Nanobody mutations at the surface of a bacterial cupin

A leucine ends the chain of the target, a bacterial cupin domain-containing protein. It follows a helix rich in nonpolar side chains, which forms the binding site along with residues near the start of the chain.

Target sequence: MTSAYMQYPTGLDFCPLLEGLERDHCQCPHWGYVIEGSIRVNYEDGTEEVVGAGEIYYWPSGHTVFVEEAVKMVEFSPHDQMSQVLAHVVGKL

Starting nanobody: QVQLVESGGGLVQAGGSLRLSCAASGSDFSYFLAGWYRQAPGKQRELVAAIFSFGYTDYADSVKGRFTLSRDNAKNTVYLQMNSLKPEDTAVYYCNVYHVGKYWGQGTQVTVSS

This is the structural model for those sequences.
């Protein structure tokens, strides 16, 4: 498991960063807690969820995210799956 | 508006060291992902190293063990410590950040002489 304290700016959109992964979505599951801000998660089936400050989340395989308000959050992920996603994202620079 | 200020480039002998820095200006700027690219004359621009704001790093195979990327979040600055420099490291080094959109620095020349 990998843990991270993350700070993401308002408007960060992971959709273009995840293009090229399986079905253009993140397949790495995430567990976490939003300290402040809000983040919208979209799933492959078209459903969505908004996670705000003080909320715990679980994002199963098959998601993208968009930062609605600049977030501070703590997130836990399987190490190998997370490393593969992060390497993919680096290639989008 | 974000401006990137690169510094630390110059001329150095093979085996020497340089430390590049990239400071992002702007009171509310925070990077999500920052990296260094380099471009030698007649070659394509290539990724050298990248760092996420939460500390994950990725290095090109050609620089692993010689270059170290680090960050100072309080200063919105990333550093590239380049050790054991070789003539083939000669290039213009560009800082790149991803925030909401991509931002590029103007580049800093690194020249490694034999």
């Amino acid at each position: 498991m990998t843990s991270a304290y993350m700070q993401y700016p308002t408007g960060l959109d992971f959709c273009p960063l995840l293009e090229g992964l399986e079905r253009d979505h993140c397949q790495c599951p995430h567990w976490g807690y939003v300290i402040e801000g809000s983040i919208r998660v979209n799933y492959e089936d078209g459903t969505e969820e908004v996670v705000g400050a003080g909320e715990i989340y679980y994002w199963p395989s098959g998601h993208t995210v968009f930062v609605e308000e600049a977030v501070k959050m703590v997130e836990f992920s399987p190490h190998d799956q997370m490393s593969q996603v992060l390497a993919h994202v680096v290639g989008k620079l | 508006q974000v401006q990137l200020v690169e510094s630390g480039g110059g001329l150095v002998q093979a085996g020497g060291s340089l430390r590049l820095s990239c400071a992002a200006s702007g009171s509310d700027f925070s990077y999500f992902l920052a990296g260094w690219y380099r471009q030698a004359p007649g070659k394509q621009r290539e990724l050298v190293a990248a760092i996420f704001s939460f500390g994950y790093t990725d290095y090109a195979d050609s620089v692993k063990g010689r270059f170290t990327l680090s960050r100072d979040n309080a200063k919105n600055t990333v550093y590239l410590q380049m050790n054991s420099l070789k003539p083939e490291d000669t290039a213009v080094y560009y800082c790149n950040v991803y925030h909401v959109g991509k931002y590029w620095g103007q580049g800093t020349q690194v020249t490694v002489s034999s």

These structures and binding effects may be plausible, but all are computed and none measured. Numbering is sequential along each chain, without an antibody scheme. Residues cited from 2 to 17 and from 79 to 93 are the target's; the others are the binder's. Each candidate is built on the best design so far, and its mutations carry forward only if it scores above that design.

What do L33I, F52L and D58K do together? All three original side chains touch target V90; L33 also meets V89 and L93, and F52 meets L86 and V89. The candidate scores about level with the starting design. I33 and K58 keep the same partners while L52 loses V89, so the nonpolar contact is probably similar overall.

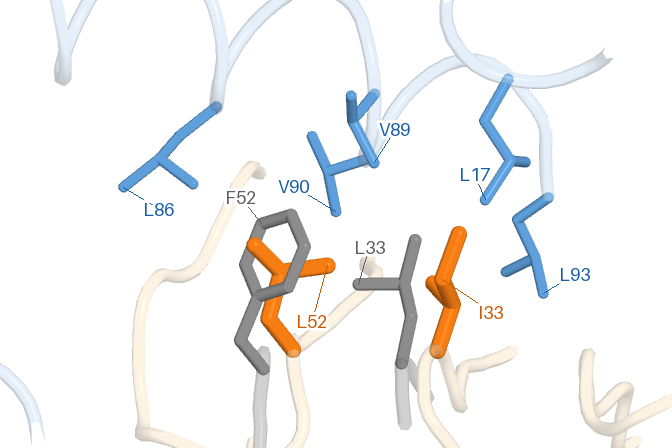
L33I and F52L near target L86, V89, V90 and L93, with old side chains gray, new ones orange and target residues blue. Throughout, dashed lines are the polar contacts of just the one model drawn; the text counts only contacts that most of the models share.

How do G35L, F52V, Y56M and D58M fare? G35 has no lasting contact, F52 covers target L86, V89 and V90, Y56 meets S83 and L86, and D58 touches V90. The set is predicted to destabilize the complex. L35 reaches L93 and M58 adds L86 and A87, but V52 retains only L86, and binder K102 loses its hydrogen bond to the K92 backbone. Those losses may outweigh the gains.

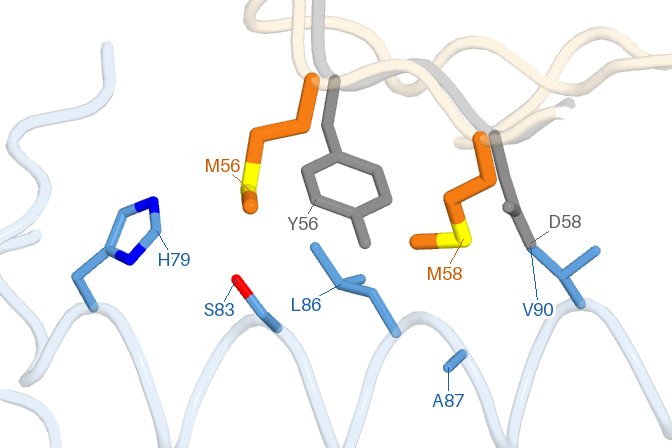
Y56M and D58M beside target S83, L86, A87 and V90.

What follows from F32V, A50P and F52Y? F32 rests against target Y8, L12, F14 and V89, while A50 and F52 share V90. This candidate scores far below the starting design. No reliable binding arrangement emerges, so contacts cannot explain the result, though proline may distort the binder's strand.

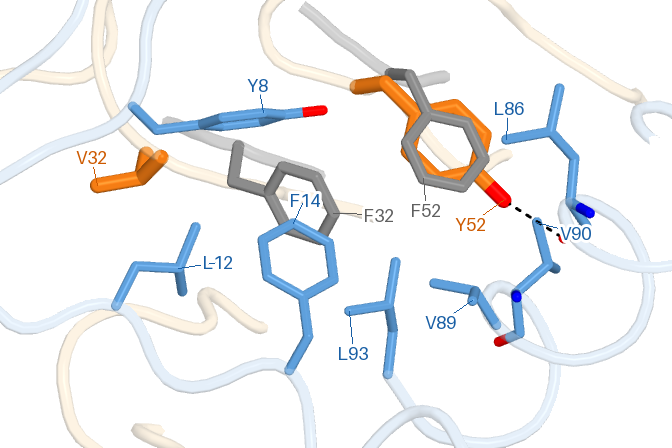
F32V and F52Y near target Y8, F14, L86 and V89.

What about F32L, F52Y, Y56W and K102F? F32 and F52 share target V89, Y56 meets S83 and L86, and K102 touches L93 while hydrogen bonding to K92. Predicted stability is essentially unchanged. Y52 gains a hydrogen bond to the L86 backbone, perhaps offsetting the one F102 cannot make. L32 lets go of V89, and W56 trades S83 for A87.

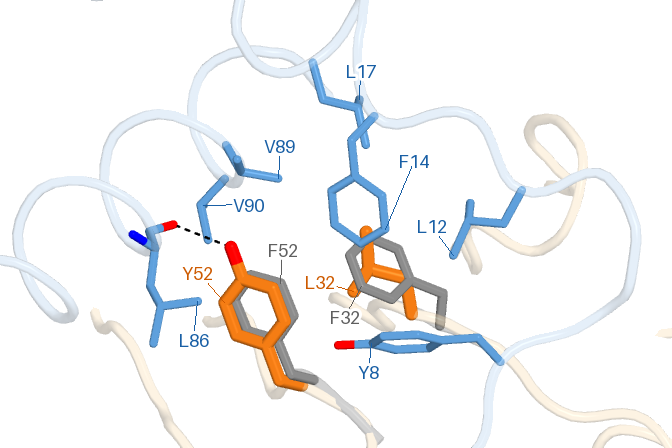
F32L and F52Y near target Y8, L12, F14 and L86.

How does the complex respond to F32I, Y56F, D58L and Y98W? F32 lies by target Y8, L12, F14 and V89, Y56 by S83 and L86, D58 by V90, and Y98 by L12, L17 and L93. The mutations are predicted to stabilize it, and all four carry forward. I32 meets Y8, P9 and L12, F56 and W98 keep their partners, and L58 adds A87. Removing a charge and a hydroxyl probably suits the nonpolar helix, although no single mutation can claim the gain.

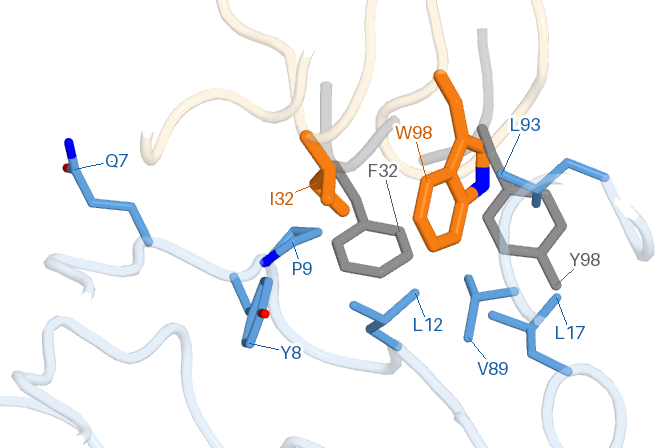
F32I and Y98W near target Y8, P9, L12, L17 and L93.

Where do I32L, F56Y, W98Y and G101R lead? I32 touches target Y8, P9 and L12, F56 touches S83 and L86, W98 touches L12, L17 and L93, and G101 is free. The candidate roughly ties with the best design so far. Both tyrosines preserve the contacts, L32 swaps P9 for F14, and R101 finds no partner, suggesting that either aromatic serves at 56 and 98 in this setting.

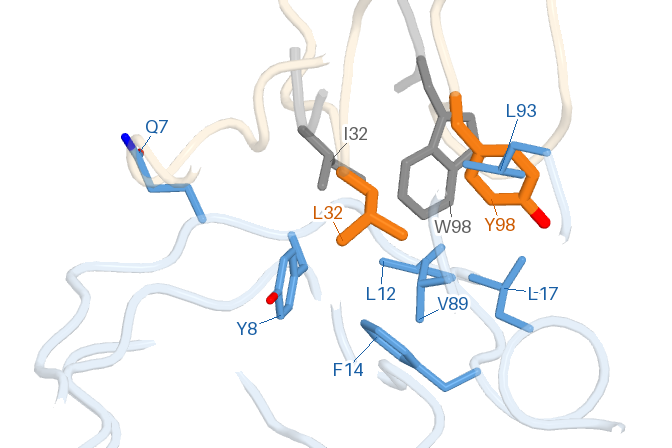
I32L and W98Y near target Y8, L12, F14 and L17.

What is the effect of F52P, F54V and L58Y? F52 covers target L86 and V90, F54 bridges A4, M6 and L86, and L58 meets A87 and V90. The combination is predicted to destabilize the complex severely, and its placement is uncertain. Removing two rings from CDR2, the second binding loop, could strip away much of its contact surface.

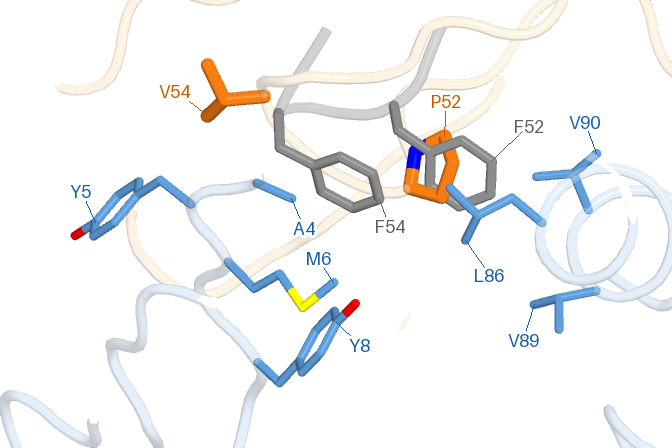
F52P and F54V near target A4, M6, L86 and V90.

How do L33Q, F54S and F56W compare? L33 touches target V90, F54 spans A4, M6 and L86, and F56 lies on S83 and L86. Together they score far below the best design so far. Q33 moves to L93 and W56 keeps the same partners, but S54 only grazes A4, Y5 and M6. Serine is probably too small and polar to link that strand to the helix.

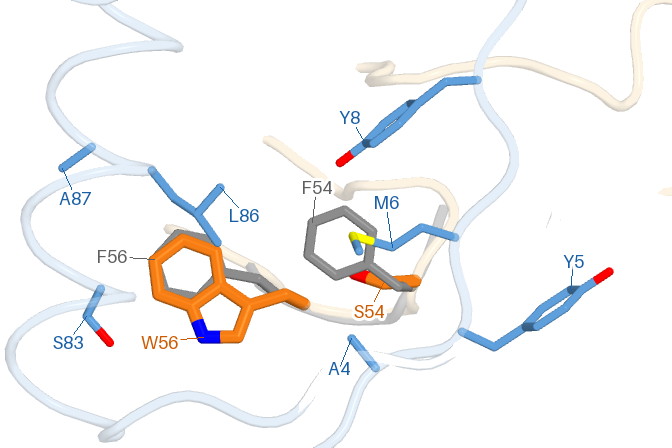
F54S and F56W near target A4, M6, S83 and L86.

What comes of I32Y, F54W, F56H and L58M? I32 sits by target Y8, P9 and L12, while F54, F56 and L58 cover the helix from S83 to V90, with F54 also on A4 and M6. The candidate scores below the best design so far. Y32 and M58 reach more residues and W54 keeps its partners, but H56 loses S83 and binder W98 loses L12. Added bulk may fit less well despite its wider reach.

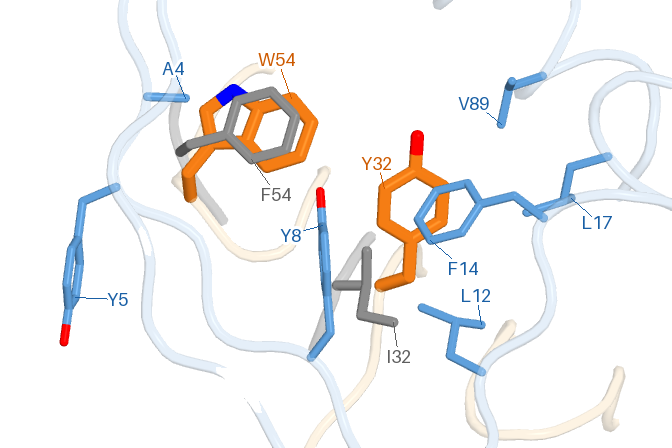
I32Y and F54W near target A4, Y8, L12 and F14.

What happens with H99S, V100G and G101D in CDR3, the third binding loop? H99 and V100 lean on target P9, and G101 has no partner. The trio is predicted to stabilize the complex and is kept. S99 and G100 merely brush P9, and D101 makes no lasting contact. Contacts do not account for the gain; the loop may simply turn more easily.

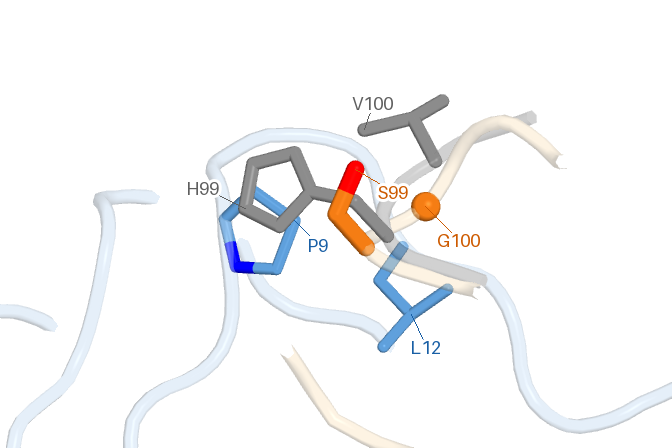
H99S and V100G beside target P9 and L12.

How do S30K, L58Q and G100H perform? S30 skims target Q7, L58 meets A87 and V90, and G100 skims P9 and L12. They score below the best design so far. K30 and Q58 keep the same neighbors, and H100 meets P9 and hydrogen bonds to the T10 backbone. That bond may not repay losing glycine's flexibility or placing an amide against nonpolar residues.

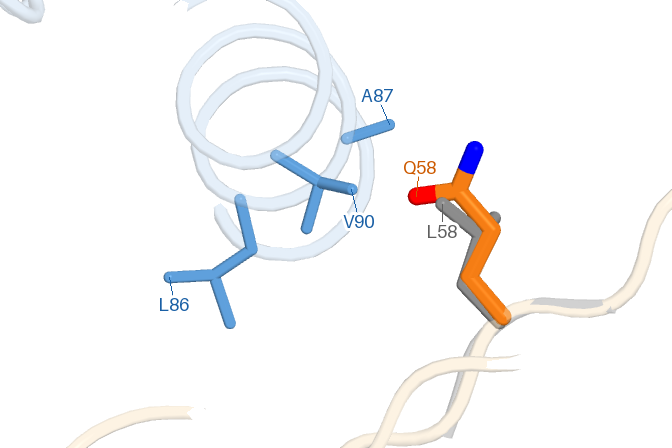
L58Q beside target L86, A87 and V90.

What changes with L33A, T57D and K102S? L33 rests on target V90, T57 has no partner, and K102 rests on L93. This candidate scores above the best design so far and replaces it. A33 and S102 make only glancing contact, and D57 makes none that lasts. Binder Y37 and L47 now meet V90, with Y37 hydrogen bonding to its backbone, so the smaller side chains may let the helix settle against the framework.

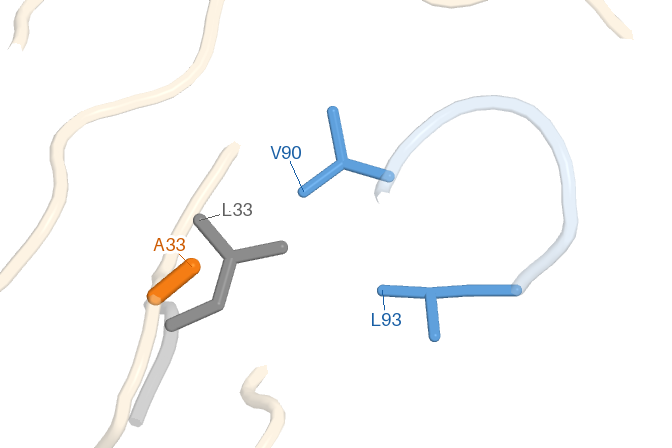
L33A beside target V90 and L93.

What do I32L, F56Y, L58E and G100V bring? I32 now touches target Y8, F56 nestles among T2, H79, M82, S83 and L86, L58 covers S83, L86 and A87, and G100 skims P9 and L12. A large destabilization is predicted. The binder shifts and Y37 loses V90. L32 and V100 gain contacts, but Y56 leaves T2, H79 and M82 despite a hydrogen bond to the S83 backbone, and E58 meets only V90. The added polar groups probably disfavor the previous fit.

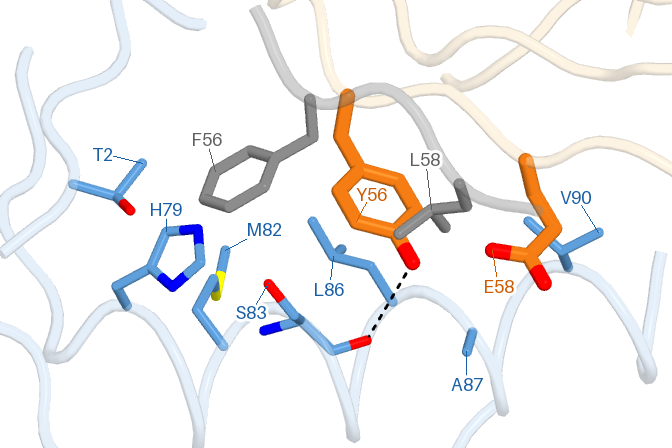
F56Y and L58E near target H79, M82, S83, L86 and V90.

How do D57E, L58Y, W98Y and G100L turn out? D57 is free, L58 lies on target S83, L86 and A87, W98 spans L12, F14, L17, V89 and L93, and G100 skims P9 and L12. The candidate scores far below the best design so far. L100 gains contact, but Y98 keeps only L12 and L93, Y58 moves to A87 and V90, and binder Y37 loses V90. Tryptophan's larger ring seems better suited to this arrangement.

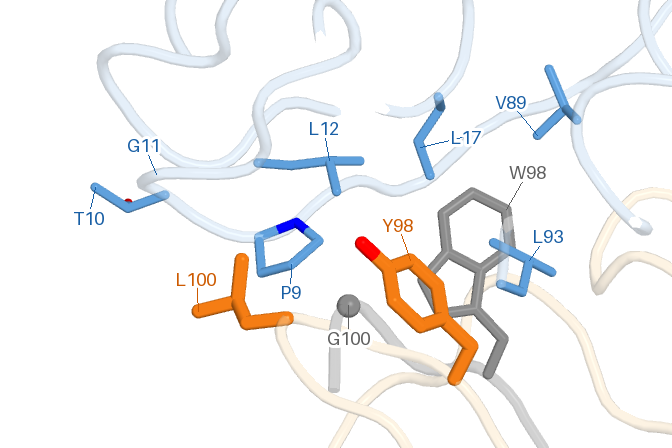
W98Y and G100L near target P9, L12, L17 and L93.

What results from F54V, F56L, N96Y and S99H? F54 bridges target A4, M6, Y8 and L86, F56 fills the patch around M82, and N96 and S99 brush L93 and P9, respectively. These mutations are predicted to destabilize the complex greatly. V54 loses Y8 and L86, L56 loses T2, and Y96 and H99 add little. The smaller aliphatic side chains apparently cannot span what the rings did.

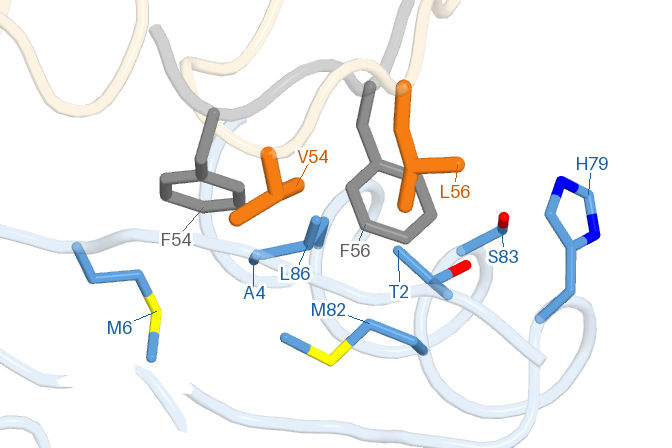
F54V and F56L near target T2, A4, M6, M82 and L86.

Where do F52L, F54W and L58N leave the design? All three original residues touch target L86, with F52 also on V90, F54 on A4, M6 and Y8, and L58 on S83 and A87. It scores far below the best design so far. L52 loses V90, W54 loses Y8, N58 keeps only A87, and binder F56 withdraws from T2, H79 and M82. These neighbors probably fit the helix as a unit.

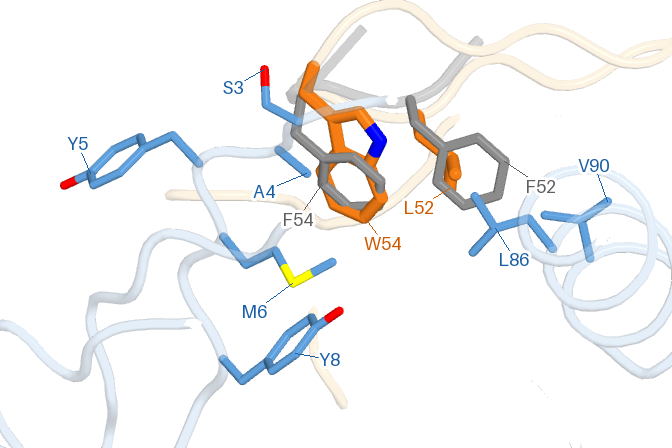
F52L and F54W near target M6, Y8, L86 and V90.

What about I32L, W98Y and G100L? I32 touches target Y8, W98 reaches from L12 and F14 to L93, and G100 skims P9 and L12. The prediction is a less stable complex. L32 adds F14 and L100 settles against P9, G11 and L12, but Y98 retains only L17 and L93. Contact at the loop tip again seems a poor substitute for tryptophan's reach.

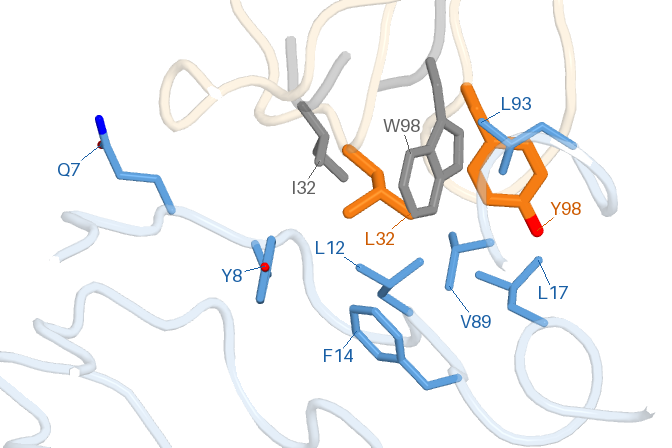
I32L and W98Y near target Y8, F14, L17 and L93.

How does the binder respond to F54L, S99I and G100F? F54 links target A4, M6 and Y8 with L86, while S99 and G100 lightly touch P9. It scores far below the best design so far. With no dependable model of the complex, the lost ring and the bulkier loop are only possible causes.

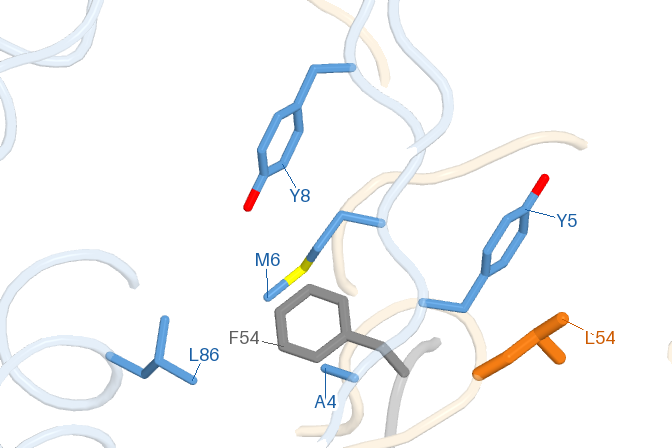
F54L near target A4, M6, Y8 and L86.

What do A33D, L58D, S99G and G100Y do? A33 grazes target V90, L58 covers S83, L86 and A87, and S99 and G100 graze P9. They are predicted to destabilize the complex sharply. The binder's position is unresolved, but two carboxylates beside a largely nonpolar helix could be costly to bury.

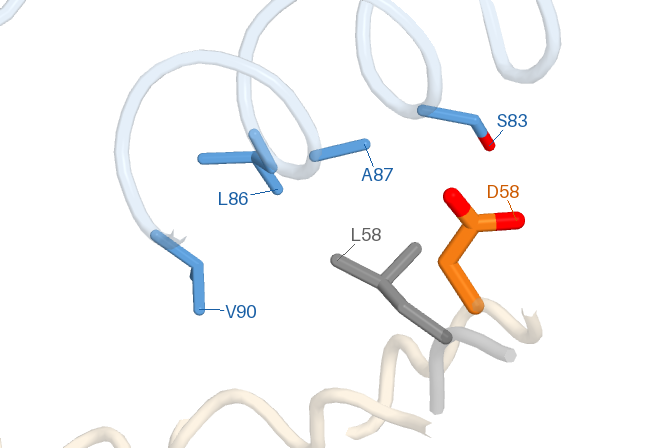
L58D beside target S83, L86, A87 and V90.

The best design overall carries F32I, L33A, Y56F, T57D, D58L, Y98W, H99S, V100G, G101D and K102S. It scores far above the starting design, with a confidently modelled interface.

Final nanobody: QVQLVESGGGLVQAGGSLRLSCAASGSDFSYIAAGWYRQAPGKQRELVAAIFSFGFDLYADSVKGRFTLSRDNAKNTVYLQMNSLKPEDTAVYYCNVWSGDSYWGQGTQVTVSS

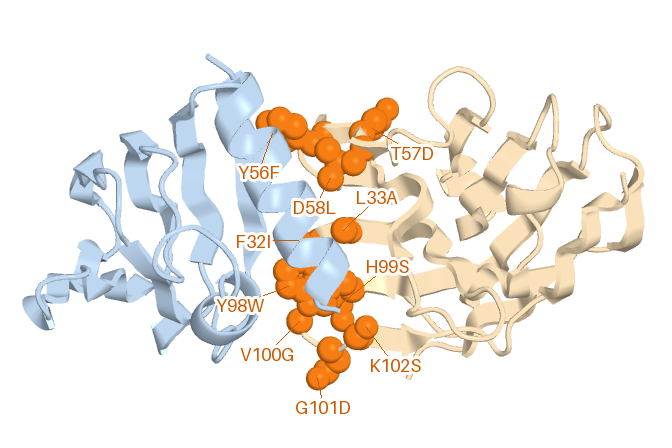
The final complex, with the target pale blue, the binder pale orange and side chains that differ from the start as orange spheres.

The predictions favor a nonpolar surface along the target's terminal helix. Binder F52, F54, F56 and L58 surround L86, with F54 bridging to A4, M6 and Y8, and F56 reaching T2, H79 and M82. W98 spans L12, F14, L17, V89 and L93, and I32 meets Y8. In the framework, Y37 and L47 hold V90, Y37 hydrogen bonds to its backbone, and W104 touches L93. Small residues are favored at 33, 99, 100 and 102.

Since mutations always come in groups, advice on single positions is an inference. Every candidate replacing F54 scores lower, even with tryptophan, so phenylalanine is the favored choice there. Once the interface reaches its final arrangement, the predictions also disfavor smaller rings at 98, polar or acidic side chains at 58, and bulk at 100, even when that bulk adds contacts.